The target is bacteriophage lambda head decoration protein D, from Deinococcus, possibly a single domain of it.

Target sequence: MTNIVRSPRASVDTTSAQFAQQHAGKILGEDVAAGQPMELRPDGKLWRFAGTANSVFFGIAPRSGRTGQPMTAYGLSTQFRAADQTLTIGKTYFLSDTVGEISDTAGTKDANGSFFAVGTSDLIVTRSFGKVG

Starting minibinder sequence: MKIKDLEPEIDRVVKKRFDKDLEDIYNASSGRNFLLNSLAARVFKKKGVPYHPNFSLMSEEDQDLFGEVIKLLFKKLLKIAEEYREKLNQ

Modelled complex:
């Protein structure tokens, strides 16, 4: 299992974002970096995706944020600059067993994939909010 | 409704897009893919799969299907763009 190197300039493609799944109004439970996958935990807050018991996938962070700040989550159909490495265009990428990371290989927390490479640095989210990996 | 049931409409959409916007298809394969969402929504609407721009109002099965349509659309568009590029380089 190899985690992709997250882009230091990770960002949501604003054109695709207008057509993508979004949820505003949640508060961060920890610091997150732009482009990191998130989960909604029973406390009602957004955390980096870890596959925590009773949590659900809740998209990716469109920007970096600190605990206690509001964050809009971006989900299904969001295209974002994800990688500081060359992705394999046309391949599925996965929520990693490593907290807040995206992997090129299926893991215990995501067997089916949640992202799809549509450019050498870009992923599109293919997994809706609320899915358990 | 399964991805195989949608594939004929996906093929029709891909062919129509190719005939009109070859340069945009080529550029989309290099990472600018905002059209995938609208094409997938059109496939849903044409085939009668309930589509809502607020995806939370769609069933979980249909949300998963939308993701599968996105992937299949991209793969087909990428293949056509690569074939076109090869012809230009002959």
């Amino acid at each position: 299992m190899t985690n992709i190197v997250r882009s230091p300039r990770a960002s949501v493609d604003t054109t695709s974002a207008q057509f993508a799944q979004q949820h505003a109004g949640k508060i961060l439970g920890e610091d997150v970096a732009a482009g990191q996958p998130m989960e909604l935990r029973p406390d009602g807050k957004l955390w980096r995706f870890a596959g925590t018991a009773n949590s659900v996938f809740f998209g990716i962070a469109p920007r970096s944020g600190r605990t206690g700040q509001p964050m809009t989550a971006y989900g299904l159909s969001t295209q974002f600059r994800a990688a500081d490495q060359t992705l394999t265009i046309g391949k599925t990428y996965f929520l990693s067993d490593t907290v807040g990371e995206i992997s090129d290989t299926a893991g215990t927390k995501d067997a089916n994939g949640s992202f799809f490479a549509v450019g050498t640095s870009d992923l599109i989210v293919t997994r809706s909010f609320g899915k358990v990996g | 409704m399964k991805i195989k049931d949608l594939e004929p409409e996906i093929d029709r959409v891909v062919k129509k897009r190719f005939d009109k916007d070859l340069e945009d298809i080529y550029n989309a394969s290099s990472g600018r893919n905002f059209l995938l969402n609208s094409l997938a929504a059109r496939v849903f609407k044409k085939k009668g799969v309930p589509y809502h721009p607020n995806f939370s109002l769609m069933s979980e099965e249909d949300q998963d299907l939308f993701g599968e349509v996105i992937k299949l659309l991209f793969k087909k568009l990428l293949k056509i763009a690569e074939e076109y590029r090869e012809k230009l380089n002959q």

Every structure described here, and every gain, loss or neutral effect, comes from computation rather than measurement.

The first candidate puts F74Y into the starting binder, our initial working design. The result is a large predicted loss. F74, on helix 4, rests against the target's I89, F116 and V118, whereas with tyrosine the model finds no reliable binding arrangement. The only addition is a hydroxyl, so this greasy patch may lack either the room or a hydrogen-bond partner for it.

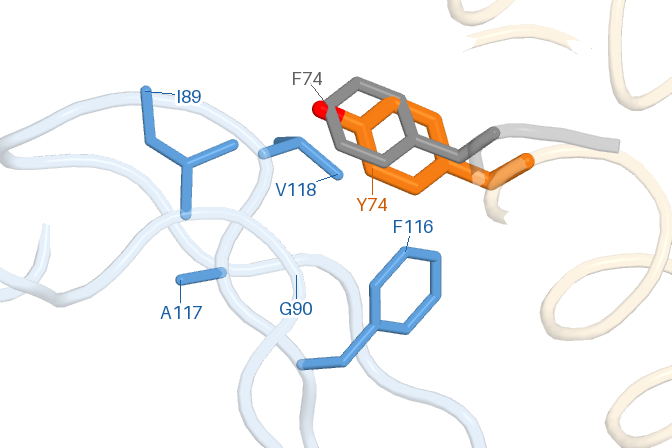
F74Y beside target I89, F116 and V118, with the old side chain in gray, the new one in orange and target residues in blue. Dashes in these pictures mark polar contacts in a single prediction; the description keeps to bonds found in a majority of the models.

With F55E+F74M, the predicted effect is negative. The binder's loop residue F55 lies against target Q21, L76 and S77; glutamate instead hydrogen-bonds to target H23 and touches F129. Methionine at 74 keeps target F116 and V118 but loses I89, and the binder shifts. Both mutations remove an aromatic ring from the interface, and either could be responsible.

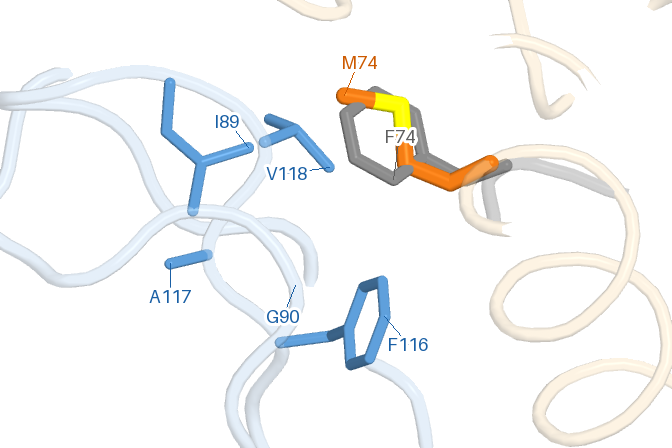
F74M with target I89, F116 and V118.

G31F+S56L gives a predicted loss. On helix 3, G31 only grazes target V118, while phenylalanine reaches target T15. Loop position 56 goes from no steady contact to brushing target Q21. Binder R32 and N33 gain hydrogen bonds, but binder F66 leaves target L76. That lost hydrophobic contact may outweigh the additions, though we cannot assign it to either mutation.

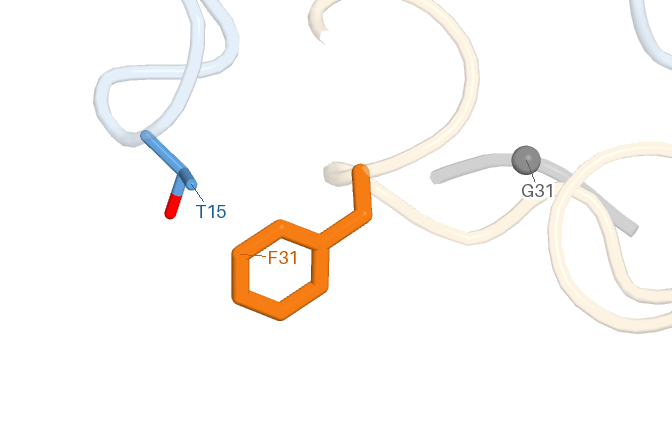
G31F near target T15, with the old binder laid onto the new pose.

For R32F the predicted effect is negative. This helix 3 arginine makes only glancing contact with target Q79, and phenylalanine settles against target V118. Binder N33 gains contacts too, but binder N37 comes off target F19 and binder I70 off target I124. A new nonpolar contact can apparently cost more elsewhere than it earns locally.

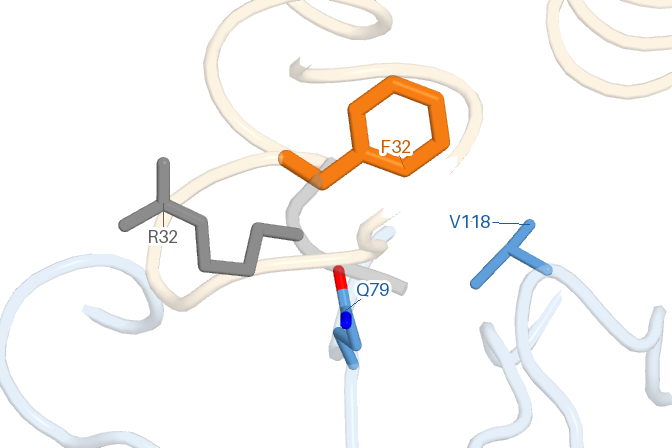
R32F with target Q79 and V118.

D19G brings a predicted gain and becomes the working design. Neither aspartate nor glycine at this binder loop position touches the target steadily. The differences appear on helix 3: the S29 backbone hydrogen-bonds to target Q79, and S30 bonds through its backbone to target D13 while resting against T15. Glycine allows backbone angles that other residues disfavor, so it may help the helix seat itself, but that link is an inference.

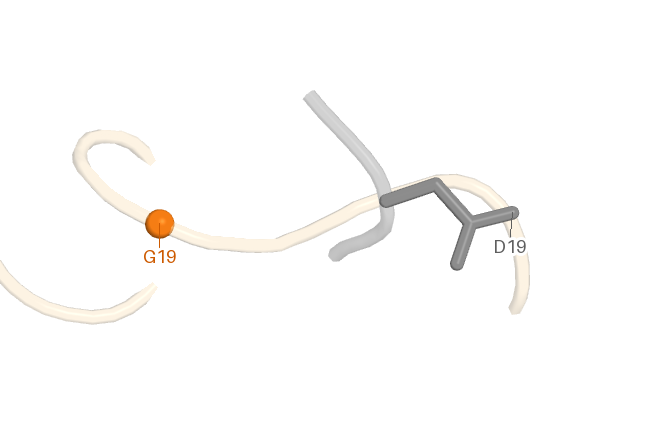
D19G, with the old binder laid onto the new pose and no target residue close enough to draw.

The predicted effect of N33V is neutral, and the working design keeps asparagine. N33, on helix 3, hydrogen-bonds to target S16 and the backbone of S77, and lies against S16 and Q79. Valine preserves the close fit without the bonds. Hydrogen bonds partly replace bonds to water, which may be why these seem to add little.

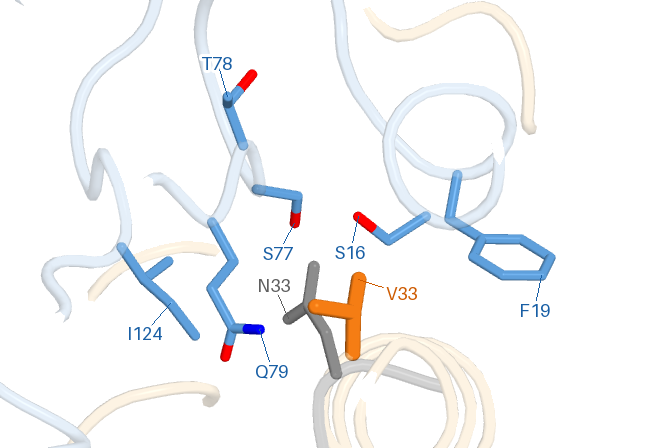
N33V among target S16, S77 and Q79.

G67D produces a large predicted loss. G67, on helix 4, lightly touches target L76 and T126, and the aspartate variant cannot be placed on the target with confidence. A glycine with few contacts can still matter, because having no side chain may be what lets a helix come close.

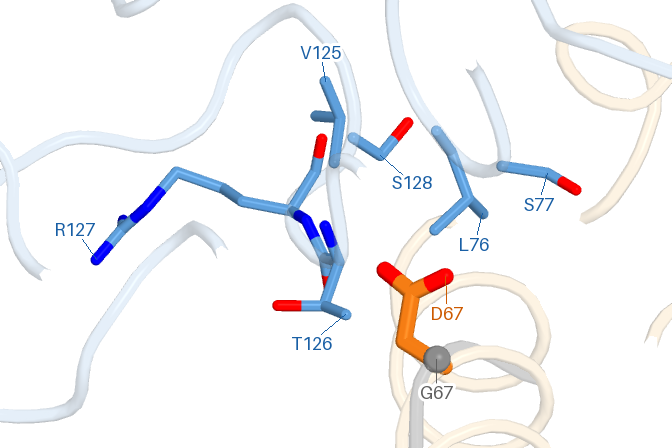
G67D near target L76, T126 and S128, with the variant laid onto the earlier design's pose.

For G67E the predicted effect is also strongly negative. Again, the light contact with target L76 and T126 gives way to an uncertain complex, so a longer, more flexible acid is no remedy. Crowding or burial of a charge could explain both results; with only acidic replacements tested, we cannot tell which.

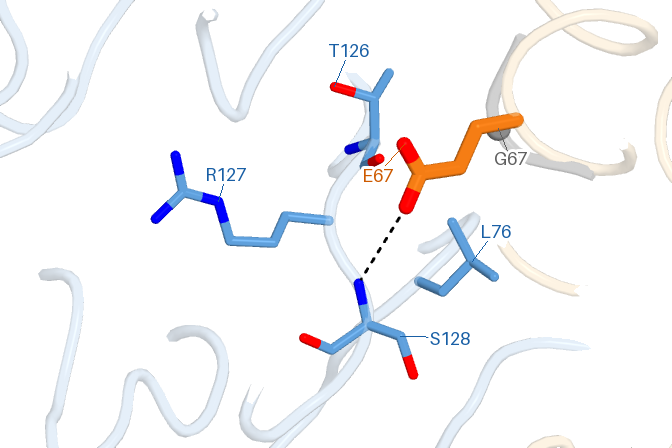
G67E beside target L76, T126 and S128.

S29Y+N37W leads to a large predicted loss. Both sit on helix 3, where the S29 backbone bonds to target Q79, and N37 touches target F19 and hydrogen-bonds to S77. With the two aromatic replacements, no dependable pose emerges. Their bulk may hold the helix away from the surface, although one of them alone might do the damage.

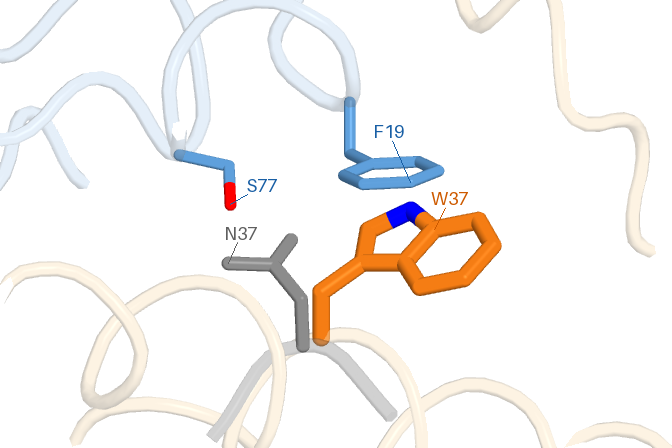
N37W with target F19 and S77.

The predicted effect of N33Y+F34Y is negative. Tyrosine at 33 keeps contact with target Q79 but gives up S16 and the bond to the S77 backbone. Its helix 3 neighbor at 34 touches target F19 with either ring. The bonds from the binder's S30 backbone to target D13 and from binder R32 to target Q79 also disappear. Since valine at 33 drops the asparagine's bonds at no evident cost, added bulk or these neighboring losses are likelier explanations.

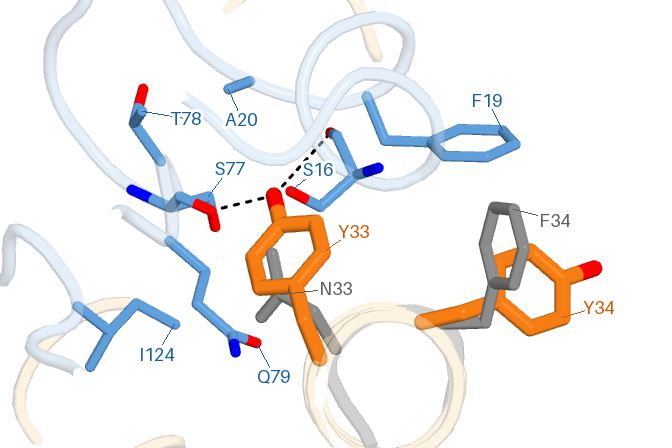
N33Y+F34Y with target S16, F19, S77 and Q79.

F66K+L78Y yields a predicted gain, and both helix 4 mutations enter the working design. F66 rests on target L76; lysine keeps that contact and adds hydrogen bonds to target S77 and the F19 backbone. This suits a side chain with a greasy stem and a polar tip. At binder position 78, tyrosine turns a marginal contact with target I89 into a firm one. Binder F55 also gains target F19, while the S30 backbone bond to target D13 is lost. Neither mutation is tested alone, so the credit belongs to the pair.

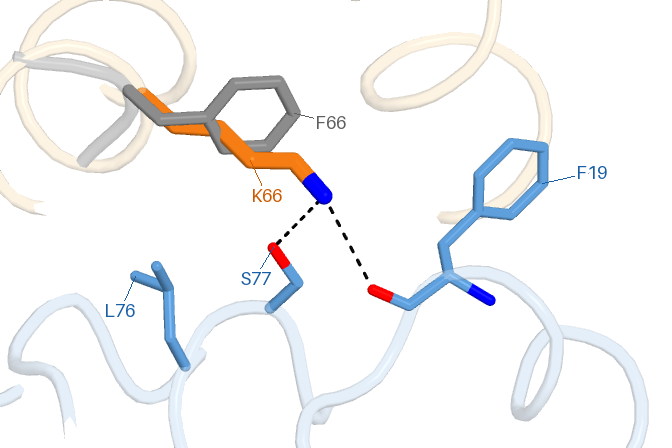
F66K with target F19, L76 and S77.

K75W comes out as a large predicted loss. K75, on helix 4, lies against target F116, and tryptophan retains that contact while adding target G90. Over on helix 3, however, S30 loses its hydrogen bond to target D13 and its contact with T15. The large ring may unsettle the other end of the interface; its own contacts do not explain the drop.

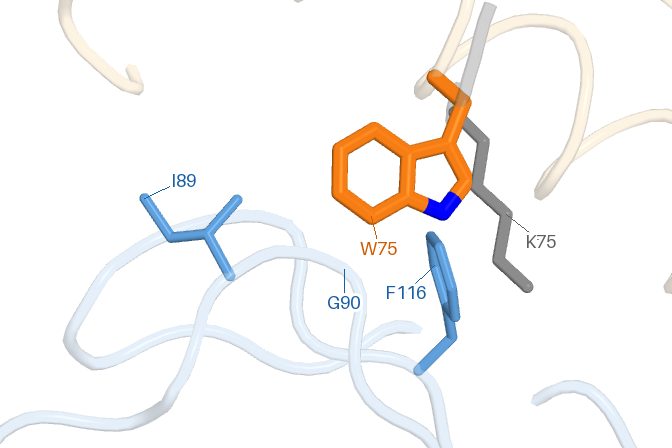
K75W with target I89, G90 and F116.

With I70T+F74L, the predicted effect is negative. I70, on helix 4, covers target I124, whereas the smaller, polar threonine makes no steady contact. Leucine at 74 reaches only target F116, leaving I89 and V118. The binder shifts, its K71 comes near the similarly charged target R127, and its R32 loses a salt bridge to target D122. New backbone-directed hydrogen bonds seem unable to make up for the thinner hydrophobic contact.

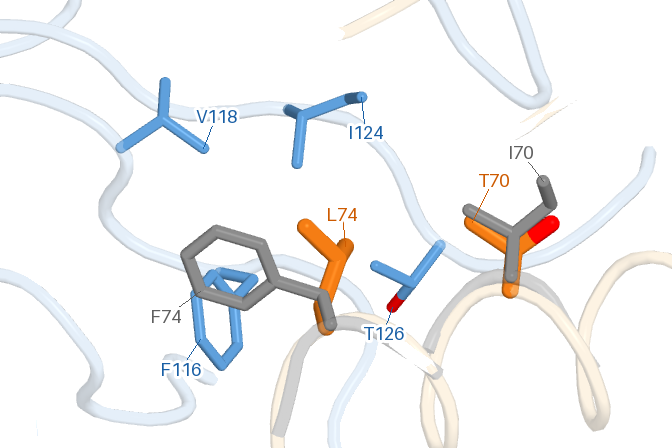
I70T+F74L with target F116, V118 and I124, the old binder laid onto the new pose.

R32T+N33K results in a predicted loss. In the working design, R32 hydrogen-bonds to target Q79 and the V118 backbone, lies along V118 and pairs with D122. Threonine merely brushes Q79. Lysine at 33 gives up the bonds to target S16 and S77 and forms a salt bridge with D13, while binder S30 loses target D13 and T15. Despite some new contacts nearby, the exchange probably recovers less than the arginine's network and S30 provide.

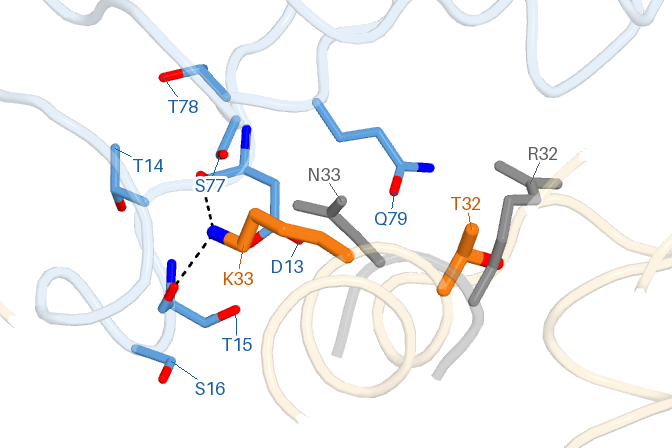
R32T+N33K with target D13, S16, S77 and Q79.

The predicted effect of L36V is strongly negative. L36, on helix 3, has only fleeting contact with target I124, yet valine leaves the binding arrangement unresolved. So light a contact does not account for this. Valine is shorter and less favorable in helices, so it may weaken the binder's own structure.

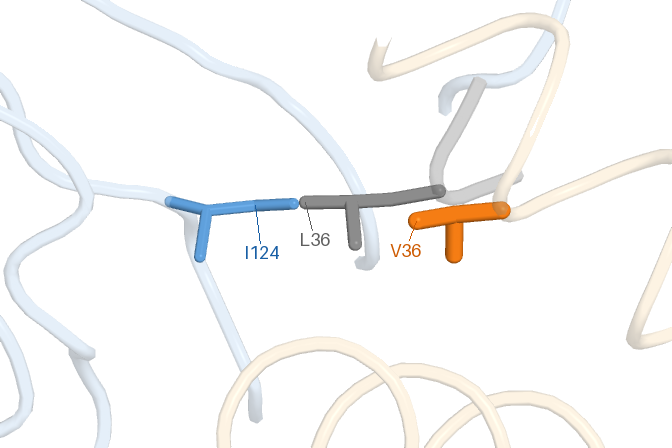
L36V next to target I124.

S29A causes a large predicted loss. The serine at this stage just grazes target Q79, and alanine grazes target V118 instead. Its neighbors change more: binder S30 loses target D13 and T15, and binder R32 its bond to Q79. Serine hydroxyls often stabilize the start of a helix, and this one may help position that stretch of helix 3.

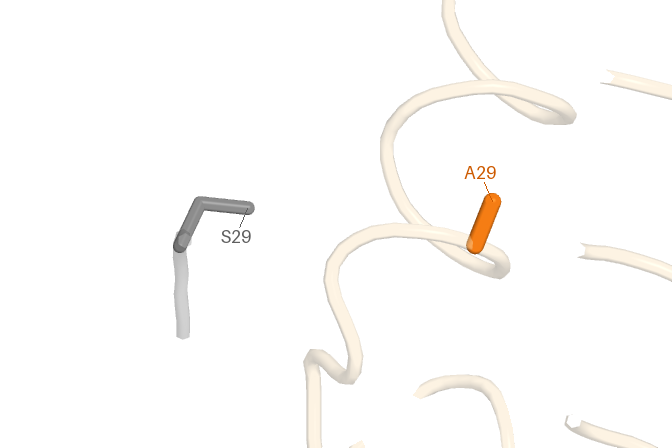
S29A, with the old binder laid onto the new pose and no target residue near enough to show.

For F74A, the outcome is a large predicted loss. A methyl group replaces the ring that spans target I89, F116 and V118, and the model no longer settles on a credible complex. Alongside the tyrosine result, this suggests that the patch needs a side chain that is both large and nonpolar, with little tolerance for extension.

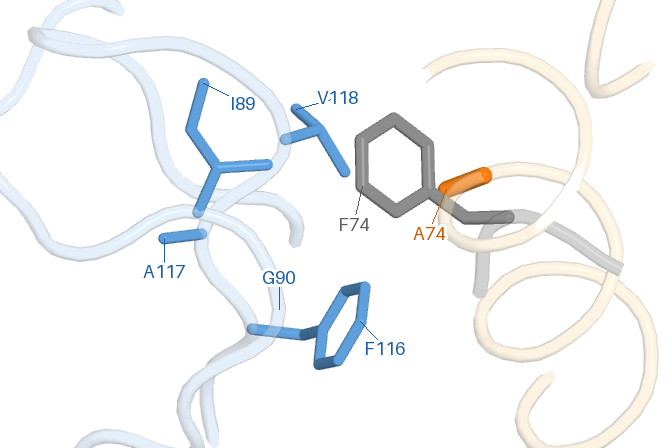
F74A with target I89, F116 and V118.

With Q63Y+F74V the predicted effect is strongly negative. Q63, on helix 4, hydrogen-bonds to target Q21 and S128 and touches L76; tyrosine contacts the same residues without the bonds. Valine at 74 retains only target F116. The binder moves, and helix 3 loses its links to target D13 and D122. The result fits the other changes at 74, but it does not isolate the tyrosine's effect.

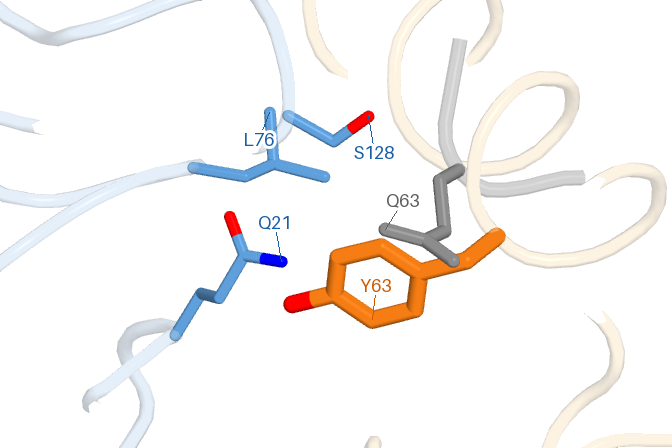
Q63Y with target Q21, L76 and S128.

F55L gives a predicted gain and is carried into the working design. The loop phenylalanine touches target F19, A20, Q21 and L76. Leucine gives up F19 but holds the rest, and neighboring binder S56 gains a hydrogen bond to target Q21. A smaller hydrophobic side chain may let the loop settle better, so the ring itself appears dispensable here.

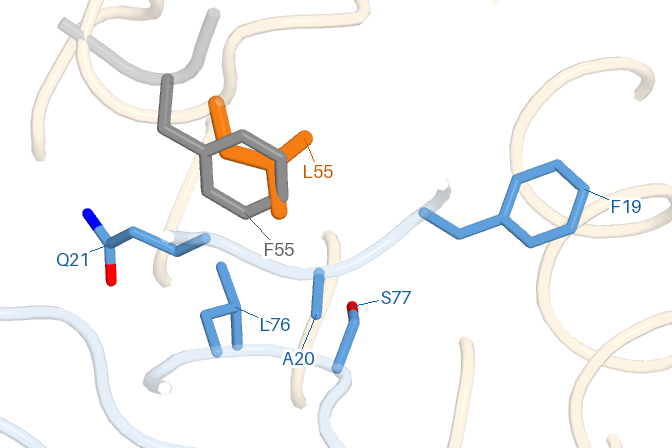
F55L with target F19, A20, Q21 and L76.

The best design overall carries D19G+F55L+F66K+L78Y. It shows a large predicted gain over the start, and its interface is modelled with confidence.

Final sequence: MKIKDLEPEIDRVVKKRFGKDLEDIYNASSGRNFLLNSLAARVFKKKGVPYHPNLSLMSEEDQDLKGEVIKLLFKKLYKIAEEYREKLNQ

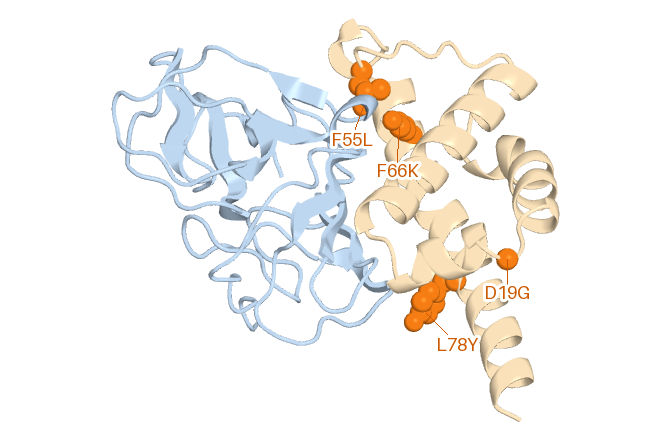
The whole final complex, with the target pale blue, the binder pale orange and side chains that differ from the start as orange spheres.

Against this target, the predictions favor a hydrophobic anchor on helix 4. Phenylalanine at binder position 74 covers target I89, F116 and V118, and every candidate that replaces it fares worse. Around it, binder I70 covers target I124, K71 and K75 lie against target F116, and Y78 meets target I89. Near target L76, the favored binder residues are leucine at 55, glutamine at 63 and lysine at 66, the last introduced together with Y78. These combine nonpolar contact with, for Q63 and K66, hydrogen bonds to the surrounding polar groups. Binder E60 and D64 also pair with target K131, though neither is tested by mutation.

On helix 3, the predictions favor a mostly polar face: serines at 29 and 30 beside target Q79, D13 and T15, arginine at 32 reaching target D122, and asparagine at 37 bonding to target S77. Position 33 accepts asparagine or valine. Binder residues with little or no target contact count too, with glycine preferred at 19 and 67 and leucine at 36. The changes to avoid are acids at 67, tryptophan at 75, extra aromatic bulk along helix 3, and new local contacts that come at the expense of established ones elsewhere.